The starting design was a 112-residue nanobody, modeled against a bacterial 3-oxoacyl-ACP reductase sequence that may represent a single domain of the enzyme.

Target: MGFSADTLRDRVAIVTGASQGIGRAIAVELARVGAHVVACSRRPGALEPVADAVRAEGRRALAVACDVGDARQVDHAVGRTMDTFGRIDLLVNNAG

Starting nanobody: EVQLVESGGGLVQAGGSLRLSCVASGITLRDTGIAWYRQPPGNERDWVATISPKSIYYADSVKGRFTVSRDNAKNTLYLQMNSLEPEDTATYYCWDEFRIIWGQGTLVTVSS

Co-folded model of the target and the binder:
């Protein structure tokens, strides 16, 4: 499937459960089509490979702690996204 | 080269206070989000607090007892820890959420 690298140019996506598996693949693909990615995990240190892959596509990445079952941590992740990018265009809720 | 170096850890009695420092080099703390995490013995790293140019966030377990602040002239992040409890015993780390870089950590031991 051929999406342009500009399909989501400068859009901002939050991806939960992004450290491995489908969440990681989604985060990288969103970057490939132009999005900046906020990658979230209960263990943000595990997000380094995802953030590296997003940056390899020329996009910006944040790695943020977020246990989606904890409202305070969800507020933290949303707040950091808004602080950094000023917008949220897409939420991929893949945690679990 | 980007580095984060924590200091100020030590042994403290329950109920006491301690201030940790995180000195950054290779980045300007004023312009980025930096967080404190802690790793209790035998456990995973837990988020403690984040300061950004616009906002400050705290985990429920430390809200009201810990205060994060920044000195832009010294490019240094601080964690003021008051009313310390034995459960606060951990190695405390700085974390750059944008560059995905940890500091080396500083050990805090709270004795009862």
């Amino acid at each position: 499937m051929g999406f342009s690298a500009d399909t989501l140019r400068d859009r901002v996506a939050i991806v939960t459960g992004a450290s491995q598996g489908i969440g990681r693949a989604i985060a990288v693909e969103l970057a490939r089509v132009g999005a900046h990615v906020v990658a979230c995990s209960r263990r943000p240190g595990a997000l380094e490979p995802v953030a590296d892959a997003v940056r390899a596509e020329g996009r910006r990445a944040l790695a943020v702690a977020c246990d989606v079952g904890d409202a305070r941590q969800v507020d933290h992740a949303v707040g950091r996204t808004m602080d950094t990018f000023g917008r949220i265009d897409l939420l991929v809720n893949n945690a679990g | 080269e980007v580095q984060l170096v924590e200091s100020g850890g030590g042994l403290v009695q329950a109920g006491g206070s301690l201030r940790l420092s995180c000195v950054a080099s290779g980045i300007t703390l004023r312009d980025t989000g930096i967080a404190w995490y802690r790793q209790p013995p035998g456990n995973e790293r837990d988020w403690v607090a984040t300061i950004s140019p616009k906002s400050i966030y705290y985990a429920d377990s430390v809200k009201g007892r810990f205060t994060v602040s920044r000195d832009n002239a010294k490019n240094t992040l601080y964690l003021q820890m008051n009313s310390l409890e034995p459960e606060d015993t951990a190695t405390y780390y700085c974390w750059d959420e944008f560059r995905i870089i940890w500091g080396q950590g500083t050990l805090v031991t709270v004795s009862s």

Numbering runs sequentially along each chain, rather than by an antibody scheme. All structures and binding effects here were computed, and none has been tested experimentally.

The nanobody's CDR2 lay along a target helix, with T50 hydrogen-bonded to the target's H76, and S52, S55 and Y57 to its D83. In CDR3, E97 paired backbone to backbone with the target's strand residue A63 and formed a salt bridge with its R80. The binder's F98 rested against the target's L62, and I100 against its E48, A51 and A63. Framework residues widened the interface, with E44 and D60 forming salt bridges to the target's R43 and R72, respectively.

Each mutant was compared with the parent, meaning the best design up to that point.

## Mutant 1

Swapping S to T at position 55 and Y to R at position 58 left predicted binding about the same. In CDR2, threonine gave up serine's hydrogen bond to the target's D83, while either residue at 58 only grazed the target's R72. That hydrogen bond appeared dispensable, and the parent stayed.

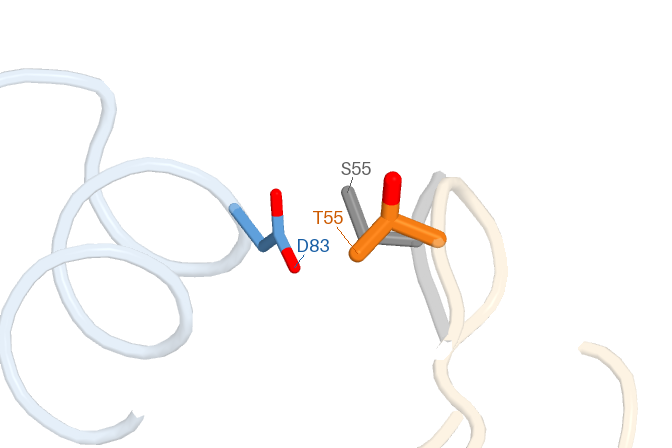
S to T at position 55 beside the target's D83, with the old side chain gray, the new one orange and target residues blue. In every panel, a dashed line is a polar contact in that particular model; the description keeps to bonds found in a majority of the models.

## Mutant 2

E to D at position 97 was expected to help. The shorter CDR3 side chain no longer leaned on the target's L62 and R80, but kept the R80 salt bridge and the backbone bond to A63. The binder's W95 and W102 gained hydrogen bonds to the target's A63 backbone and E48, although CDR2 lost some contacts. Aspartate may have let CDR3 sit more snugly while preserving the charge pair. This mutant became the parent.

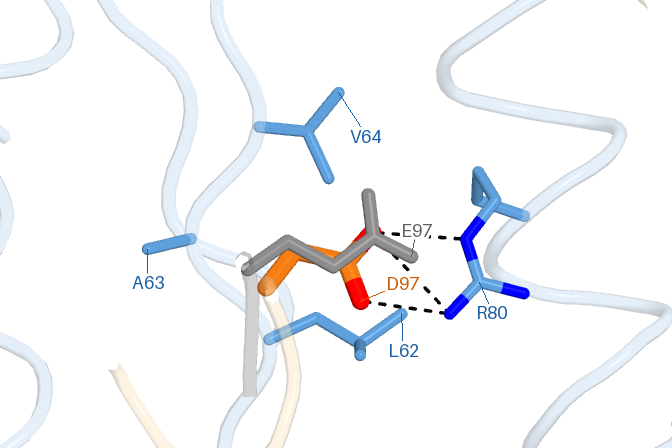
E to D at position 97, with the target's L62, A63, V64 and R80.

## Mutant 3

With S to L at position 52, predicted binding was weaker. Leucine pressed against the target's R80 and D83 but could not replace serine's hydrogen bond to D83. A greasy group was probably a poor neighbor for these charged residues, despite the added contact. The swap was dropped.

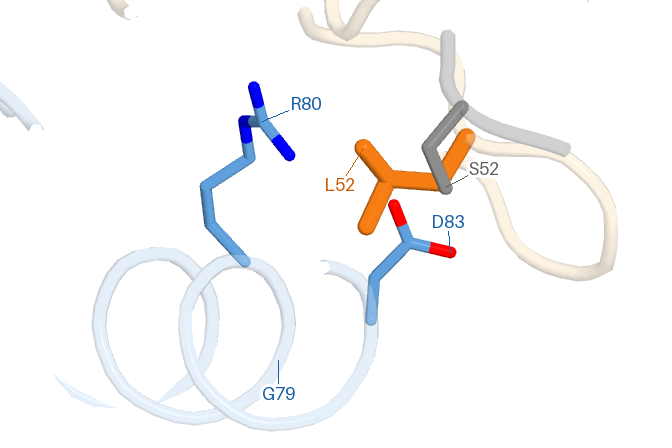
S to L at position 52, with the target's G79, R80 and D83.

## Mutant 4

S to R at position 55, together with F to E at position 98, strengthened predicted binding. Phenylalanine had rested against the target's R60, L62 and T84. Glutamate formed a salt bridge with R60 and kept both the L62 contact and a backbone hydrogen bond to the target's R55. The binder's new arginine only brushed the target's G79 and D83, while its Y57 regained hydrogen bonds to both. The new charge pair was a plausible contributor, but neither swap was tried alone. Both were carried forward.

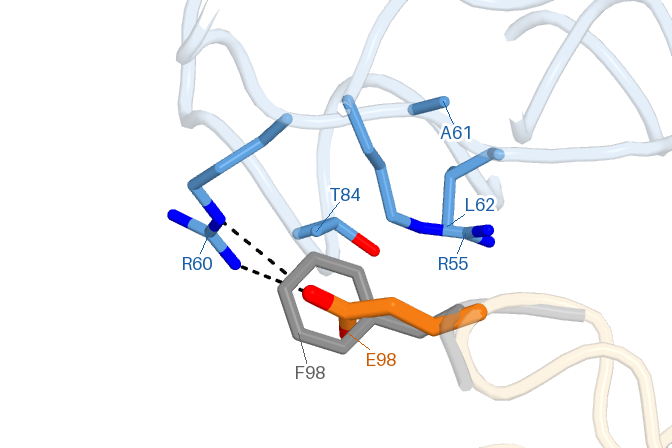
F to E at position 98, with the target's R55, R60, L62 and T84.

## Mutant 5

The combination of T to D at position 50 and S to N at position 52 was expected to hurt badly. Aspartate preserved threonine's contacts with the target's H76, but asparagine lost the bond to D83 and lay against R80 instead. The binder's Y37 and Y57 also lost hydrogen bonds to the target backbone. Polarity alone may not have sufficed at 52, though the swap at 50 could also have contributed. Neither was kept.

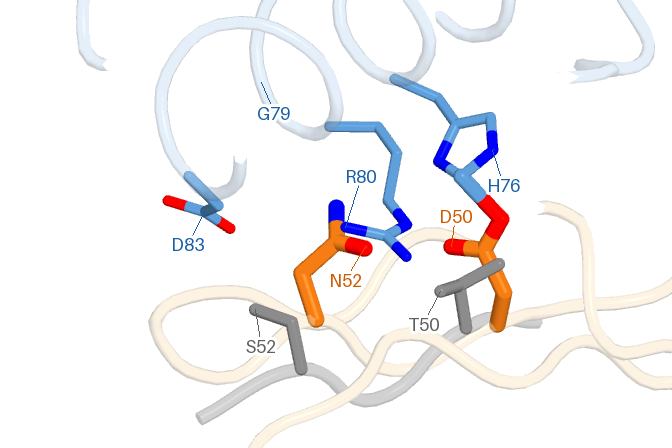
T to D at position 50 and S to N at position 52, with the target's H76, G79, R80 and D83.

## Mutant 6

I to T at position 56 made no real difference to predicted binding. Although this position lay in CDR2, neither side chain consistently reached the target, which probably explained the tolerance. The parent remained.

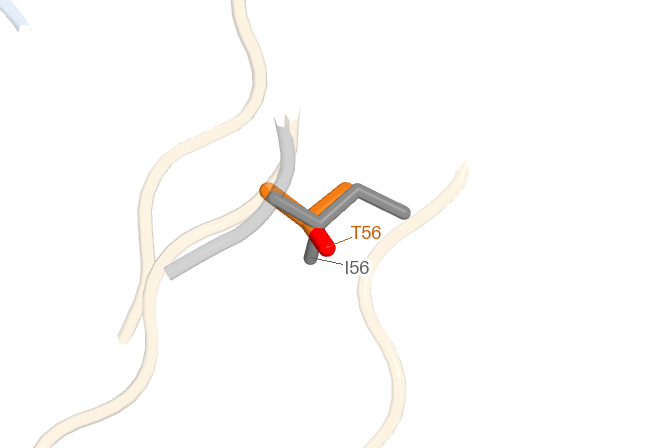
I to T at position 56, with no target residue near enough to draw.

## Mutant 7

Predicted binding was essentially unchanged by P to S at position 53 plus I to T at position 56. Neither position held a lasting contact with the target, before or after. The loop apparently tolerated losing its rigid proline, but the swaps were not adopted.

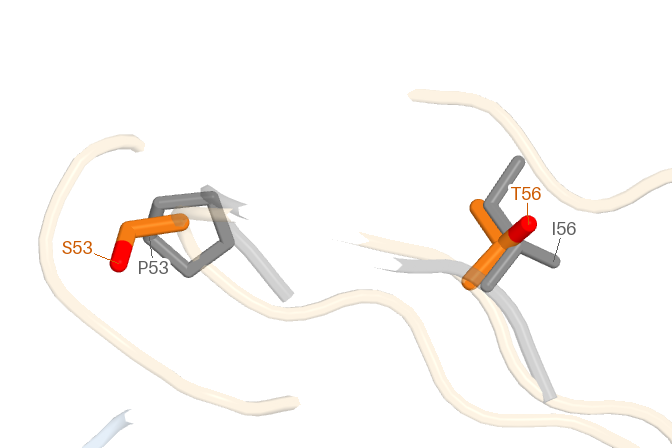
P to S at position 53 and I to T at position 56, with no target residue in range.

## Mutant 8

L to V at position 29 and I to A at position 100 gave stronger predicted binding. Position 29, in CDR1, stayed clear of the target. In CDR3, alanine kept isoleucine's contact with the target's E48 but no longer reached A51 or A63. Meanwhile, the binder's R99 gained a backbone hydrogen bond to the target's R55, and its T50 and Y57 settled against R80. Less bulk may have allowed closer seating, although an indirect effect from 29 could not be excluded. Both swaps entered the parent.

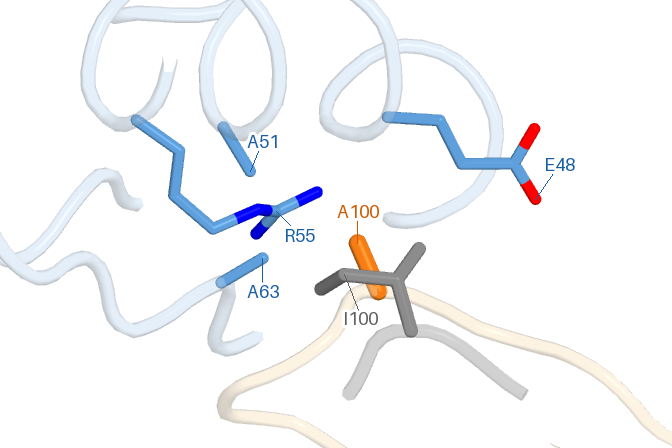
I to A at position 100, with the target's E48, A51, R55 and A63.

## Mutant 9

For D to N at position 97 with E to S at position 98, predicted binding fell sharply. The mutant could not be placed reliably on the target, so its contacts were unknown. The swaps removed the charges that had paired with the target's R80 and R60, a likely cause, and were discarded.

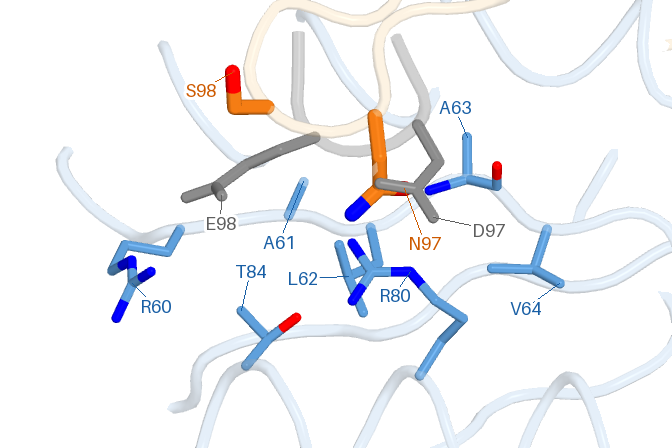
D to N at position 97 and E to S at position 98, overlaid on the parent's pose, with the target's R60, L62, A63 and R80.

## Mutant 10

R to E at position 55 was expected to hurt. In the current parent, this binder arginine formed a salt bridge with the target's D83 and a hydrogen bond to the G79 backbone. Glutamate made neither and barely reached D83, consistent with repulsion between two acids. Arginine was retained.

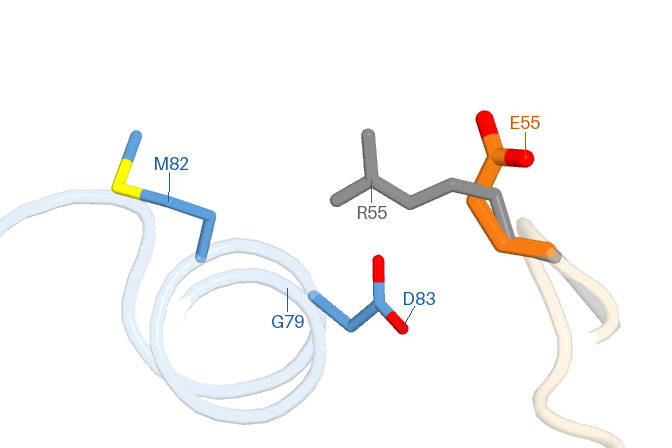
R to E at position 55, with the target's G79, M82 and D83.

## Mutant 11

Swapping G to A at position 33 and Y to A at position 57 made predicted binding much weaker. Tyrosine had covered the target's H76, G79 and R80 and hydrogen-bonded to G79 and D83; alanine only skimmed H76. The binder's S52 also lost its bond to D83. Losing the ring seemed the likelier cause, but the new methyl at 33, in CDR1, pressed on the target's R80 and may have crowded it. The parent stood.

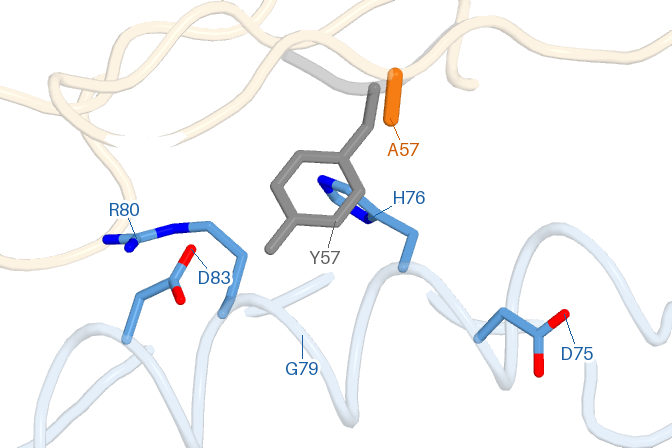
Y to A at position 57, with the target's H76, G79, R80 and D83.

## Mutant 12

Predicted binding declined with R to G at position 55 and Y to F at position 57. Glycine lost arginine's links to the target's G79 and D83. Phenylalanine still lay against H76 and G79 but, lacking a hydroxyl, made no hydrogen bonds. The drop was smaller than in mutant 11, suggesting some value in the ring itself, though the accompanying swaps differed. Both changes were set aside.

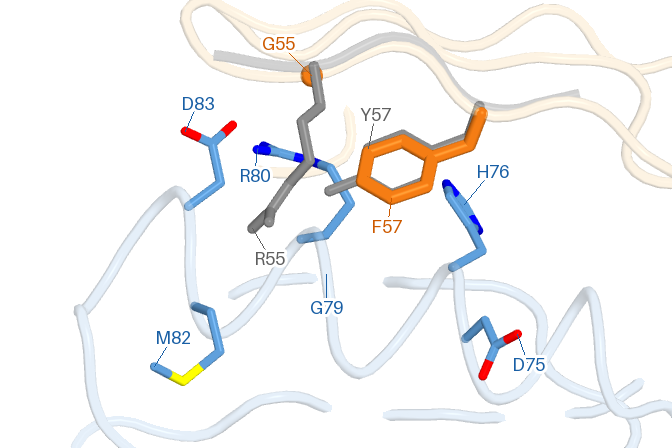
R to G at position 55 and Y to F at position 57, with the target's H76, G79, R80 and D83.

## Mutant 13

D to N at position 97, paired with R to W at position 99, was expected to hurt severely. No trustworthy binding arrangement emerged. Asparagine lacked the charge to pair with the target's R80, and tryptophan added bulk where the binder's backbone had bonded to the target's R55. Either could have mattered, and neither was kept.

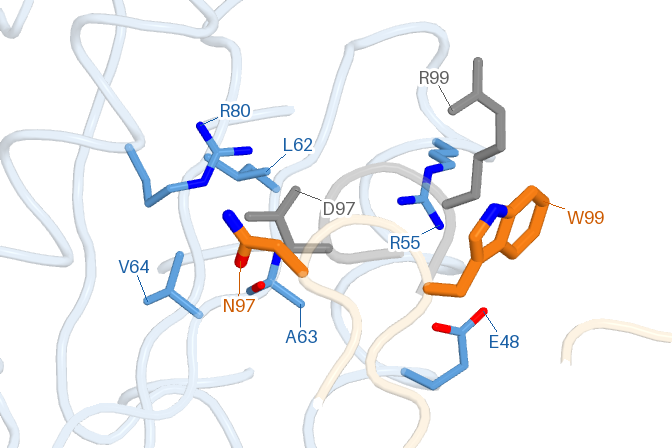
D to N at position 97 and R to W at position 99, with the target's E48, R55, A63 and R80.

## Mutant 14

On its own, D to A at position 97 greatly weakened predicted binding. The nanobody's placement again became uncertain. Alanine could in principle keep the backbone bond to the target's A63, so the result pointed to the acidic side chain and its salt bridge with R80. Aspartate stayed.

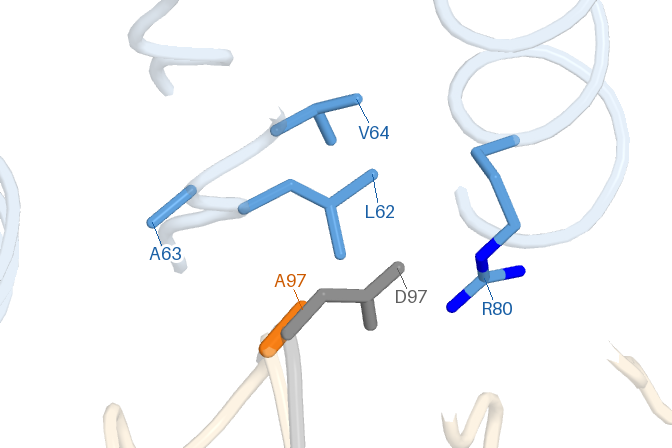
D to A at position 97, overlaid on the parent's pose, with the target's L62, A63, V64 and R80.

## Mutant 15

S to R at position 52 and Y to H at position 57 produced far weaker predicted binding. The model offered no dependable fit. Both original residues had hydrogen-bonded to the target's D83. Arginine may have been too large for serine's place near the target's R80, and histidine too short to match tyrosine's reach. The parent was unchanged.

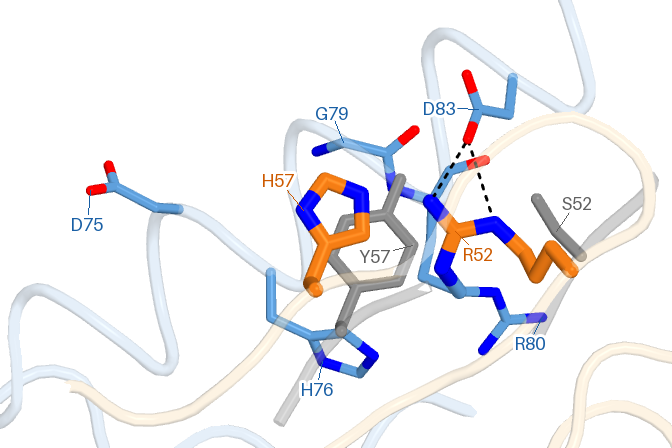
S to R at position 52 and Y to H at position 57, with the target's H76, G79, R80 and D83.

## Mutant 16

A large loss in predicted binding followed S to L at position 52 with R to L at position 99. As in mutant 3, leucine at 52 traded the hydrogen bond to the target's D83 for nonpolar contact. The swap at 99 lost the backbone bond to the target's R55. This may have deepened the drop, although mutant 3 had a different parent. The pair was dropped.

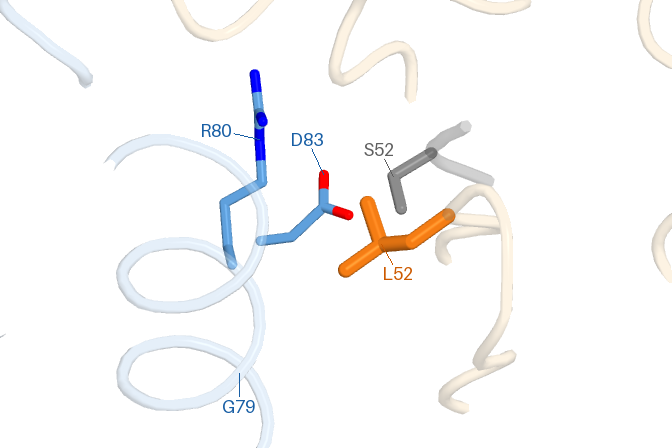
S to L at position 52, with the target's G79, R80 and D83.

## Mutant 17

Together, G to D at position 33 and E to W at position 98 were expected to hurt greatly. The complex was too uncertain for contacts to be read. Tryptophan removed the acid paired with the target's R60, while aspartate added a side chain near its R80, where room may have been scarce. Neither swap advanced.

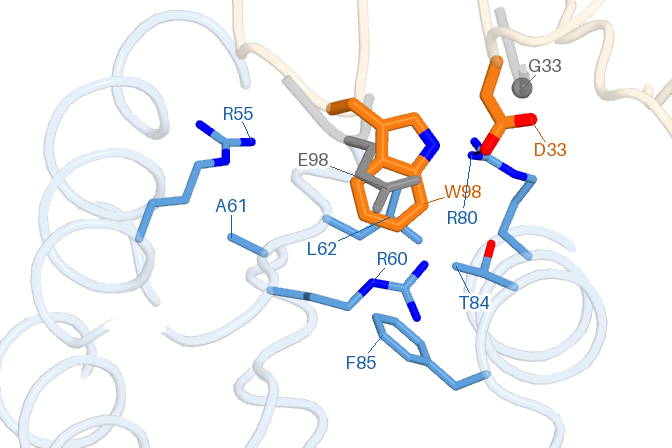
G to D at position 33 and E to W at position 98, with the target's R55, R60, L62 and R80.

## Mutant 18

With R to Q at position 55 and Y to Q at position 57, predicted binding was much weaker. Glutamine at 55 hydrogen-bonded to the target's D83 without a salt bridge. At 57 it touched H76 and bonded to the D75 backbone, but lost tyrosine's contacts with G79, R80 and D83. The new bonds apparently could not replace a charge pair and a broad ring, and the parent was retained.

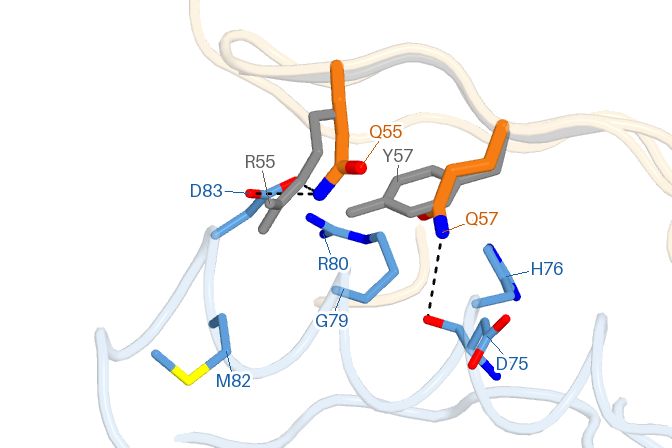
R to Q at position 55 and Y to Q at position 57, with the target's D75, H76, G79 and D83.

## Mutant 19

Y to D at position 57 plus D to T at position 97 reduced predicted binding steeply. No reliable complex was obtained. The swaps removed the ring lying along the target's helix and the acid paired with its R80, plausibly loosening CDR2 and CDR3 at once. Neither was adopted.

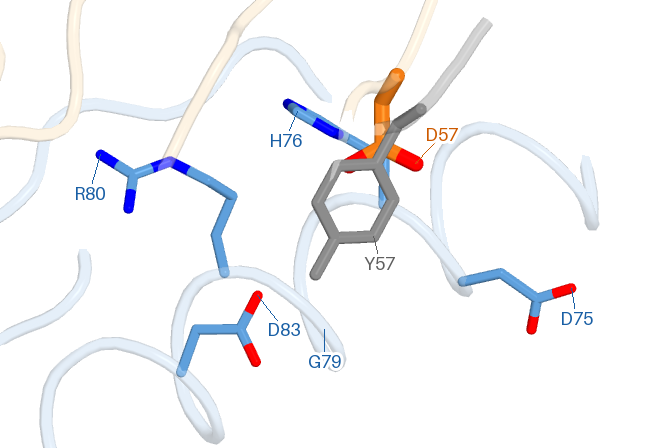
Y to D at position 57, with the target's D75, H76, G79, R80 and D83.

## The best design and the target's preferences

Mutant 8 was the best overall, with a confidently modeled interface and far stronger predicted binding than the start. It carried L to V at position 29, S to R at position 55, E to D at position 97, F to E at position 98 and I to A at position 100.

Final nanobody: EVQLVESGGGLVQAGGSLRLSCVASGITVRDTGIAWYRQPPGNERDWVATISPKRIYYADSVKGRFTVSRDNAKNTLYLQMNSLEPEDTATYYCWDDERAIWGQGTLVTVSS

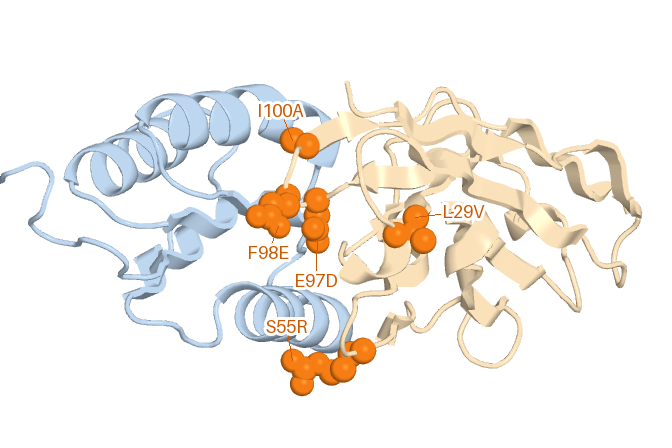
The final complex, with the target pale blue, the binder pale orange and side chains that differ from the start as orange spheres.

In CDR3, the predictions favored a short acid at binder position 97, pairing with the target's R80 while its backbone bonded to A63. An acid at 98 facing the target's R60 and a small residue at 100 were also favored, though each arrived with another swap.

In CDR2, they favored small, hydrogen-bonding serine at 52 and arginine over glutamate at 55, both facing the target's D83. Tyrosine at 57 supplied a ring for the helix surface and a hydroxyl for hydrogen bonding; every mutant lacking it fared worse, although each had a second swap. Binder positions 53, 56 and 58 tolerated the changes tried, and the framework contacts went untested.

The predictions argued against removing the charge at binder position 97, enlarging 52 or placing an acid at 55, and, less directly, against replacing the tyrosine at 57 or the glycine at 33.